The surface covered by this binder has two parts: a helix that exposes hydrophobic side chains among polar ones, and neighboring loops that carry several charges. It belongs to a lipoprotein from Pseudogulbenkiania, and the sequence shown may be just one domain. The binder is a helical minibinder of 66 residues.

Target: MKTPPSFLVILTLISLVACGDSPPDASSQFQEQKVAELARQKAEQDKKREQKQAAYLQVVRDSLKDPDSAQFRDLQWSIDHEQYGDSLCGWVNAKNSLGWYVGFHPFAVTAKPLKGSPEGRLILPTEADDSQTQRINLVMLEQAGCGLSLNV

Starting binder: MTEFERLLAKAWRLYRRRRSENGDDDGDFDEDELIRDIMEETGLNRREAARMYTVADLMAAREAAQ

Computed backbone of the complex, before any changes:
């Protein structure tokens, strides 16, 4: 038996080439680069989302007697009002002019100003509203896509 | 049907009529004229009627998105 089969010689050469591949596999480097890029994209998207939310909450703060006292709860996005854009839904509690917290009230902030509303992008029923105005404001919240999140 | 629901229904019908008169375009129509019509039909003050218009416009936008 003086000549091994040609395929054994080929397998030996392949094995020697495989043993010579100590550097990281090109496929492994590509996967690591892809994971790193996806992580960067996620971090940038998270930052943009946080900045957008902060801007929407500033609309609420600007309407308050004591903006710095504002407490927010149960923030949720309502998506796809094409005319008015995305809305931020939630609850806000802030101090009145007497320095007392008035309790959590539901709110919505639209991306674009609401036609016919002097409050612009904001829907925020207050304790000063009479019962009819309260009912109108609650229907506006529902129609802005915030009814489910407000549990009313 | 509650009184509030009756008032909203009136505002909605007036809104729909004005939109129909504009040939189903998103073109501008006279908001102030519609708000005054709502005031006359419902007895609401201007602030309340304007909010009823806002509700109707939101209802139409939500319908279109579905």

The binder's third helix makes most of the contacts, lying against I136, V139, M140 and Q143 of the target helix and reaching the target loops around Y84 and K115. All structures here are modelled, and each effect on binding is a computed judgment of the predicted interface, with nothing measured. Every design is built on and compared with the current lead, initially the starting binder.

L58F, in the third helix, is predicted to diminish binding. The leucine sits among target residues Y84, L114, M140 and Q143, and with phenylalanine the model cannot place the binder reliably. A rigid aromatic ring may be too bulky for this space.

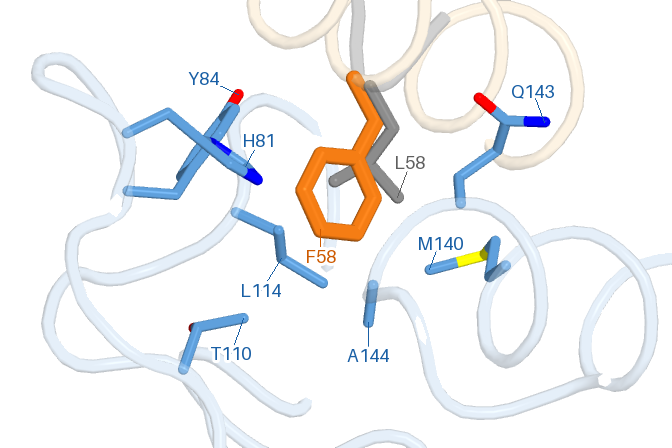
L58F amid target Y84, L114, M140 and Q143, with the old side chain gray, the new one orange and target residues blue. These views use one predicted model apiece and draw its polar contacts as dashes; only those that persist from model to model count as bonds in the text.

E31R, in the second helix, leaves predicted binding about the same. Glutamate and arginine both merely graze target K115 and G116, which may be why reversing the charge matters so little. The lead keeps E31.

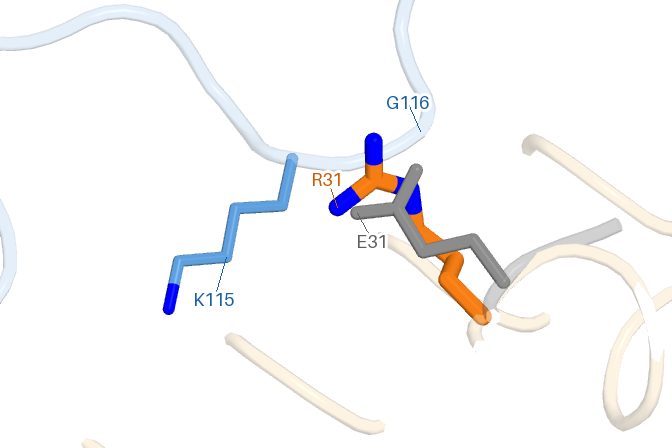
E31R beside target K115 and G116.

With V55K, the design is expected to be a far weaker binder. This third-helix valine rests on target V139 and M140, and the lysine variant yields no dependable complex. Burying a charge against those nonpolar side chains would probably be costly, since lysine must shed water to fit.

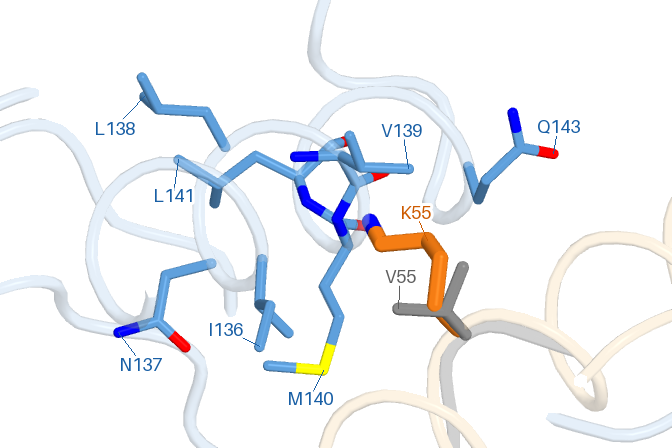
V55K laid onto the earlier design's pose, near target I136, V139 and M140.

R62M+A65V, at the end of the third helix, comes out far behind in the prediction. Binder R62 lies against target H81 and hydrogen bonds to the backbone of target E142, whereas binder A65 only skims target D80. The new arrangement is uncertain. Losing the arginine seems the likelier cause, though this pair cannot separate the two effects.

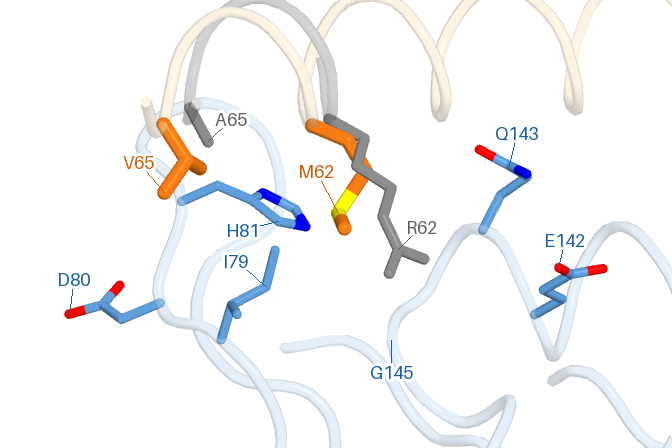
R62M+A65V with target D80, H81 and E142.

F4Y brings a large predicted loss. From the first helix, the phenylalanine covers target R135, I136 and V139. Tyrosine adds only a hydroxyl, yet the model no longer settles on a binding mode. Perhaps that polar group finds neither room nor a hydrogen bond partner.

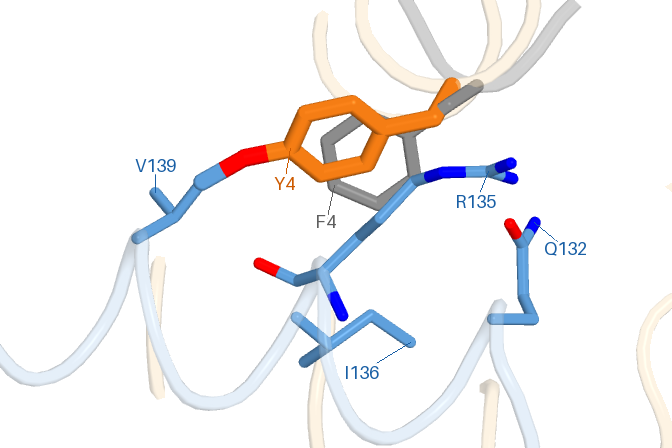
F4Y next to target R135, I136 and V139.

R62L makes the design much less likely to bind, by the model. No trustworthy structure emerges, but a leucine side chain cannot reproduce the arginine's hydrogen bond to the target E142 backbone. Hydrophobic bulk beside target H81 appears to be a poor replacement for a long hydrogen bond donor.

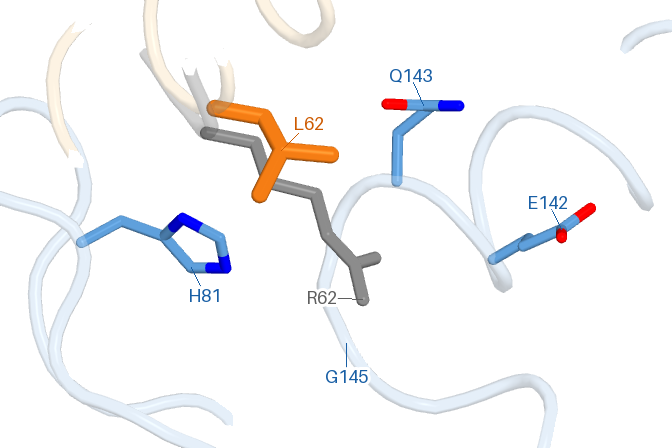
R62L near target H81, E142 and Q143.

Y53F+T54N, in the third helix, is predicted to diminish binding sharply. Binder Y53 leans on target K115 and G116, while binder T54 touches target L114 and M140 and hydrogen bonds to the K115 backbone. One substitution removes a hydroxyl and the other introduces an amide. Without a reliable model of the variant, neither can be singled out.

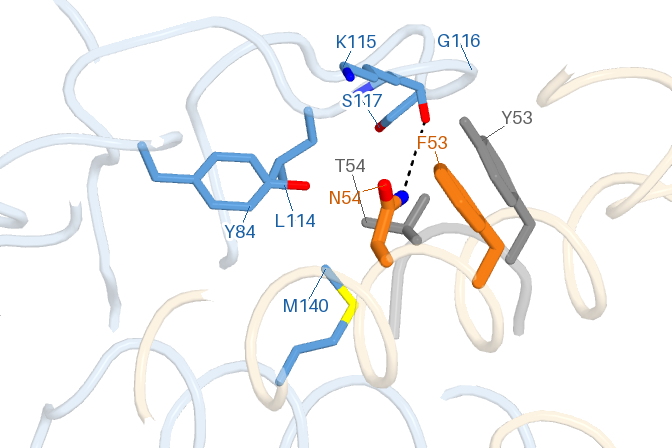
Y53F+T54N with target L114, K115, G116 and M140.

T54N+R62K is expected to be a much weaker binder. Both original side chains hydrogen bond to the target's backbone, at K115 and E142 respectively, and the variant's placement is unresolved. Such bonds depend on distance and angle, so even polar replacements might miss them, but the share of each substitution is unknown.

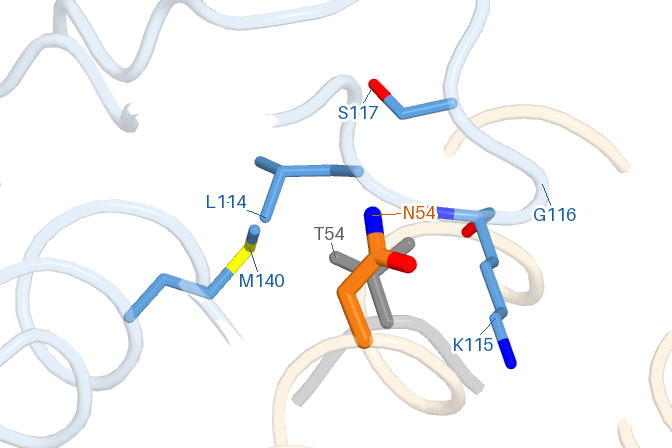
T54N beside target L114, K115, G116 and S117.

L7V, in the first helix, comes out roughly level in the prediction. Leucine brushes target Q132, and the shorter valine has no consistent target contact. That fringe contact seems to contribute little, and the substitution is not kept.

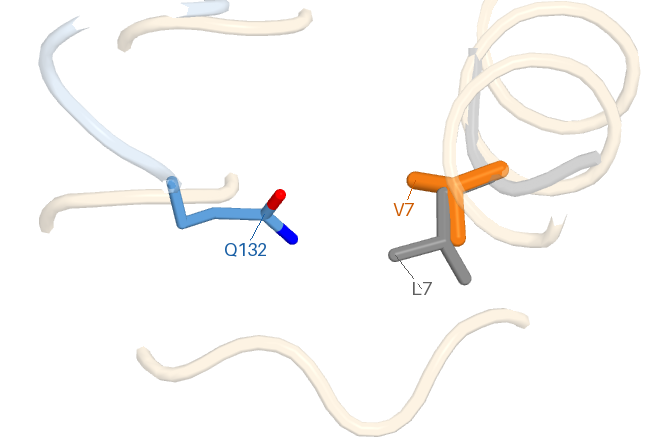
L7V and target Q132.

For E31K+D57M, the predicted loss is large. Binder E31 hardly reaches the target, but D57, in the third helix, hydrogen bonds to target Q83 and Y84 and lies against K115. The variant cannot be positioned with confidence. Methionine's inability to replace those bonds is a plausible cause, given that the earlier charge reversal at binder position 31 changed little.

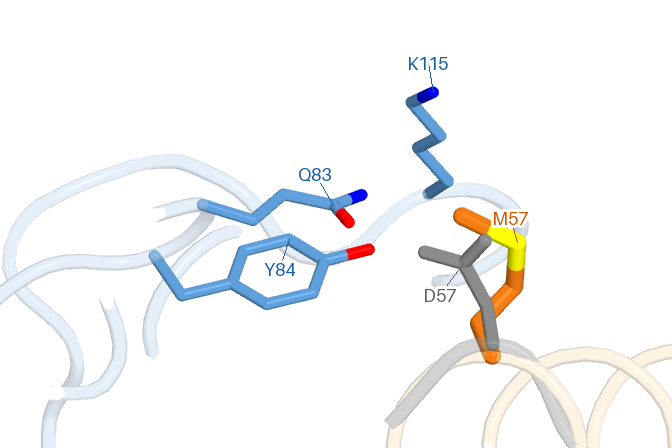
D57M laid onto the earlier design's pose, with target Q83, Y84 and K115.

D57S comes out behind in the prediction. Serine preserves the hydrogen bond to target Y84 and the contact with K115, but loses the bond to Q83. Aspartate's greater reach and negative charge probably suit this polar spot beside a lysine better.

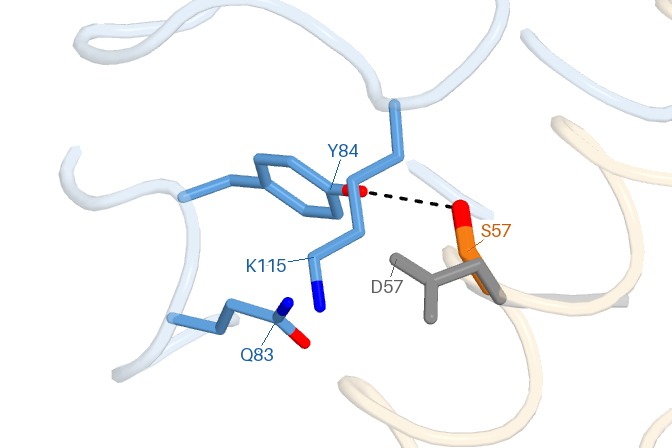
D57S among target Q83, Y84 and K115.

By the model, a design carrying L8R is far less likely to bind. This first-helix leucine makes only glancing contact with target V139, and the arginine variant has no well-defined placement. The contacts do not explain so large an effect; the charge might disturb the packing of the binder's own helices.

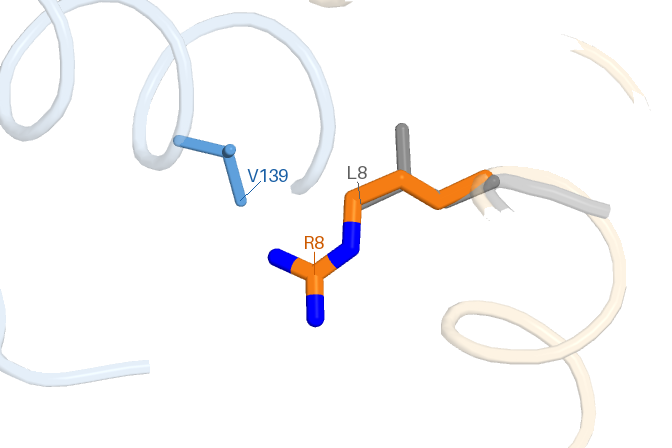
L8R near target V139.

L58V is predicted to diminish binding greatly. Valine is shorter than leucine and may fail to span target Y84, L114, M140 and Q143, although the modelled complex is too uncertain to show this. It also favors helices less. Together with L58F, the result suggests that this site selects for shape as well as hydrophobicity.

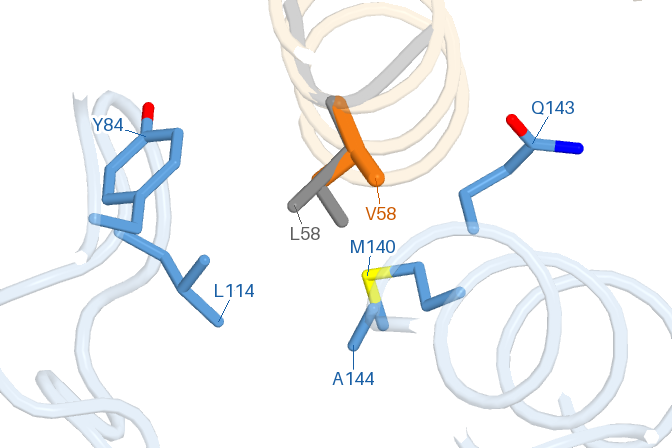
L58V laid onto the earlier design's pose, amid target Y84, L114, M140 and Q143.

R51K, in the third helix, is predicted to boost binding. Arginine forms a salt bridge with target E119 and touches I136. Lysine retains both interactions, adds packing against target T133 and M140, and hydrogen bonds to N137. Its slimmer, flexible chain apparently fits closer to the target helix while still supplying the positive charge. This design becomes the current lead.

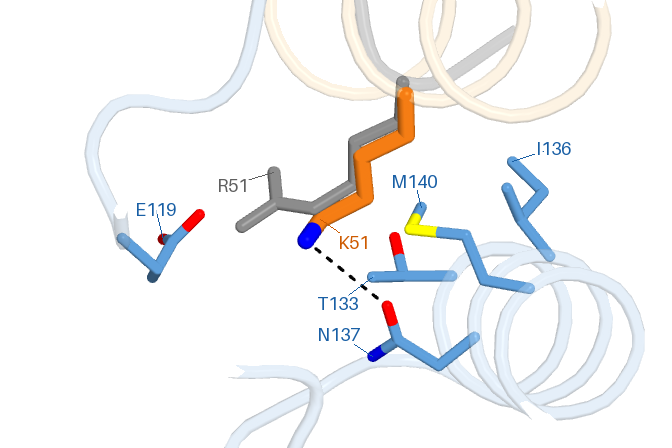
R51K with target E119, T133, I136, N137 and M140.

D57G+A61F, both in the third helix, falls far behind the new lead in the prediction. In that lead, binder D57 hydrogen bonds to target Y84 and touches K115, while binder A61 nestles against target Q83 and Y84. The model offers no credible geometry for the variant. Glycine removes a bonding side chain and phenylalanine could crowd the loop, so either or both may be responsible.

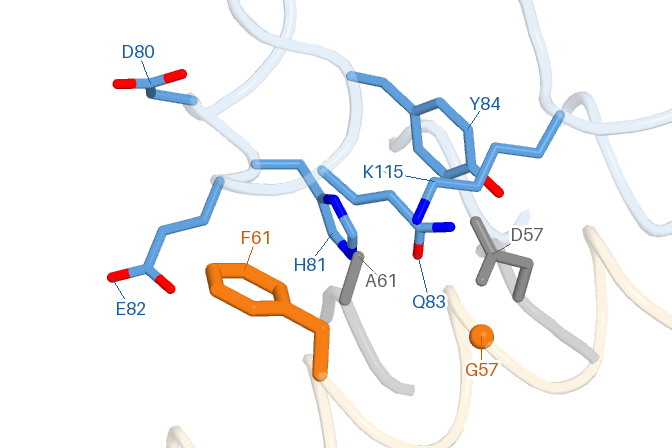
D57G+A61F near target Q83, Y84 and K115.

F4D+A65N gives a predicted loss. Aspartate forms a salt bridge with target R135 but gives up the ring's contacts with I136 and V139. At the binder's other end, asparagine meets target H81 and E82, where alanine had no lasting contact. Among other shifts, binder R47 gains a salt bridge to target E119 and binder L58 loses target M140. The new polar contacts may not repay the lost hydrophobic packing, though neither substitution is tested alone.

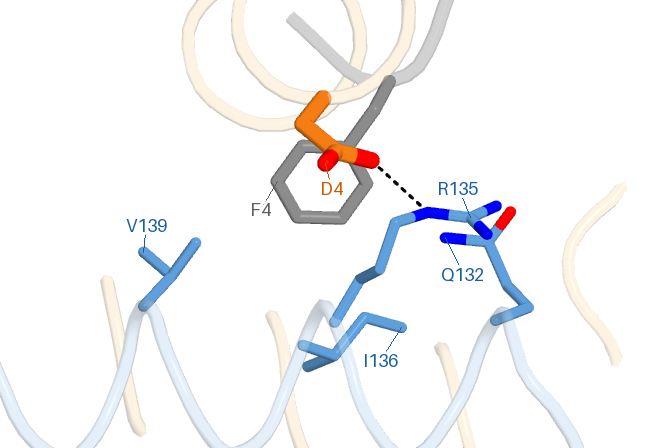
F4D beside target R135, I136 and V139.

With T54N alone added to the lead, the design is expected to be a weaker binder. Like threonine, asparagine contacts target L114 and M140 and hydrogen bonds to the K115 backbone. Binder E31, R47 and A50 gain contacts with target K115, E119 and G116 respectively, while binder D57 loses its packing against target K115 and binder A61 parts from target Q83. This mixed exchange does not clearly explain the decline.

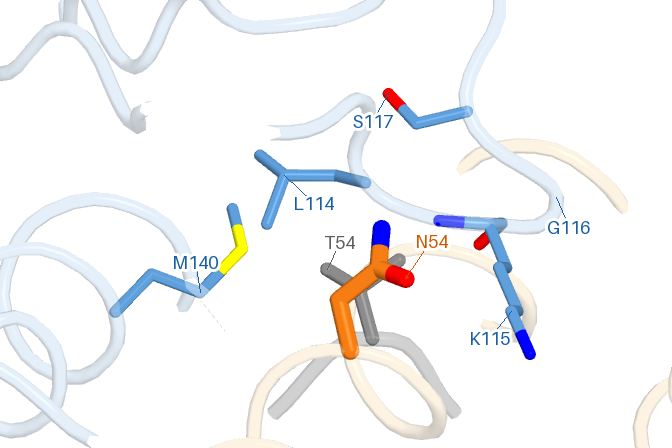
T54N with target L114, K115 and M140.

A50G+T54N comes out ahead in the prediction. At position 50 of the binder's third helix, glycine only grazes target G116, as alanine did. Binder N54, however, now hydrogen bonds to target S117 and the G116 backbone, replacing threonine's bond to K115, and packs against L114, G116 and M140. Binder E31 and R47 gain salt bridges to target K115 and E119, while binder L44 and D57 lose packing against target Q132 and K115, respectively. Since T54N alone is a predicted loss, A50G makes the difference in this pairing, perhaps by leaving room for the target loop to settle around the asparagine. Its effect without T54N is unknown. Both substitutions are kept.

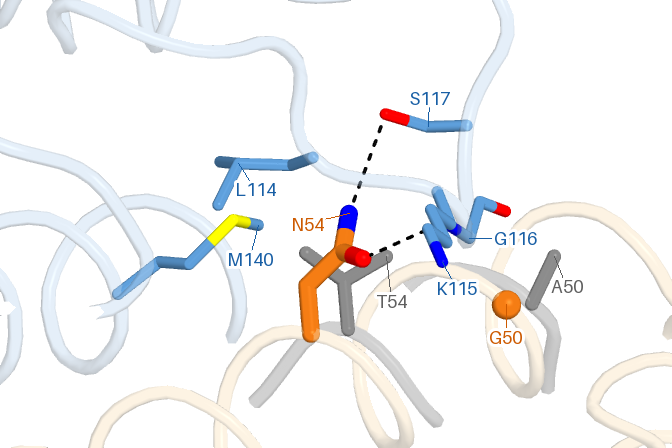
A50G+T54N beside target L114, K115, G116, S117 and M140.

The best design overall is A50G+R51K+T54N. It is expected to be a much stronger binder than the starting design, and its interface is modelled with confidence.

Final binder: MTEFERLLAKAWRLYRRRRSENGDDDGDFDEDELIRDIMEETGLNRREAGKMYNVADLMAAREAAQ

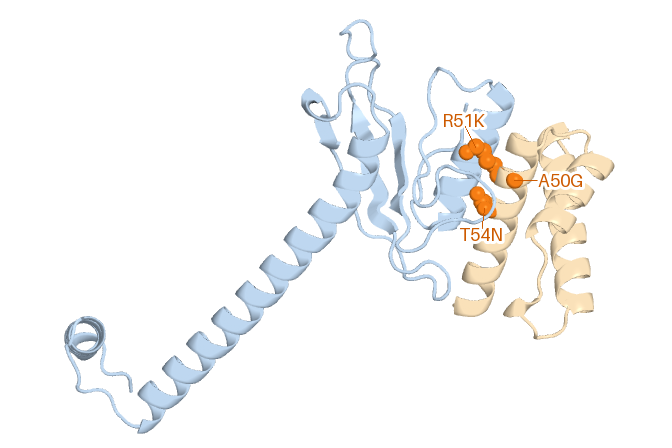
The final complex, with the target pale blue, the binder pale orange and the side chains that differ from the start as orange spheres.

The predictions favor a binder that meets this target with a closely fitted hydrophobic center: F4 over target I136 and V139, V55 on target V139 and M140, and L58 between target Y84, L114 and Q143. Around that center, they favor polar side chains of particular reach. These are aspartate at binder position 57 for target Q83 and Y84, arginine at 62 for the target E142 backbone, and lysine at 51 for target E119 and N137. Asparagine at 54 suits target G116 and S117 when glycine occupies position 50; with alanine there, threonine is preferred. Binder E31 and R47 complete the modelled interface with salt bridges.

The predictions argue against a charge at binder position 55, arginine at 8, a more polar residue at 4, a larger or smaller one at 58, and the removal of hydrogen bonding groups at 57 or 62. They favor keeping the hydrophobic center intact and refining the fit beside it, where neighboring substitutions are best judged together.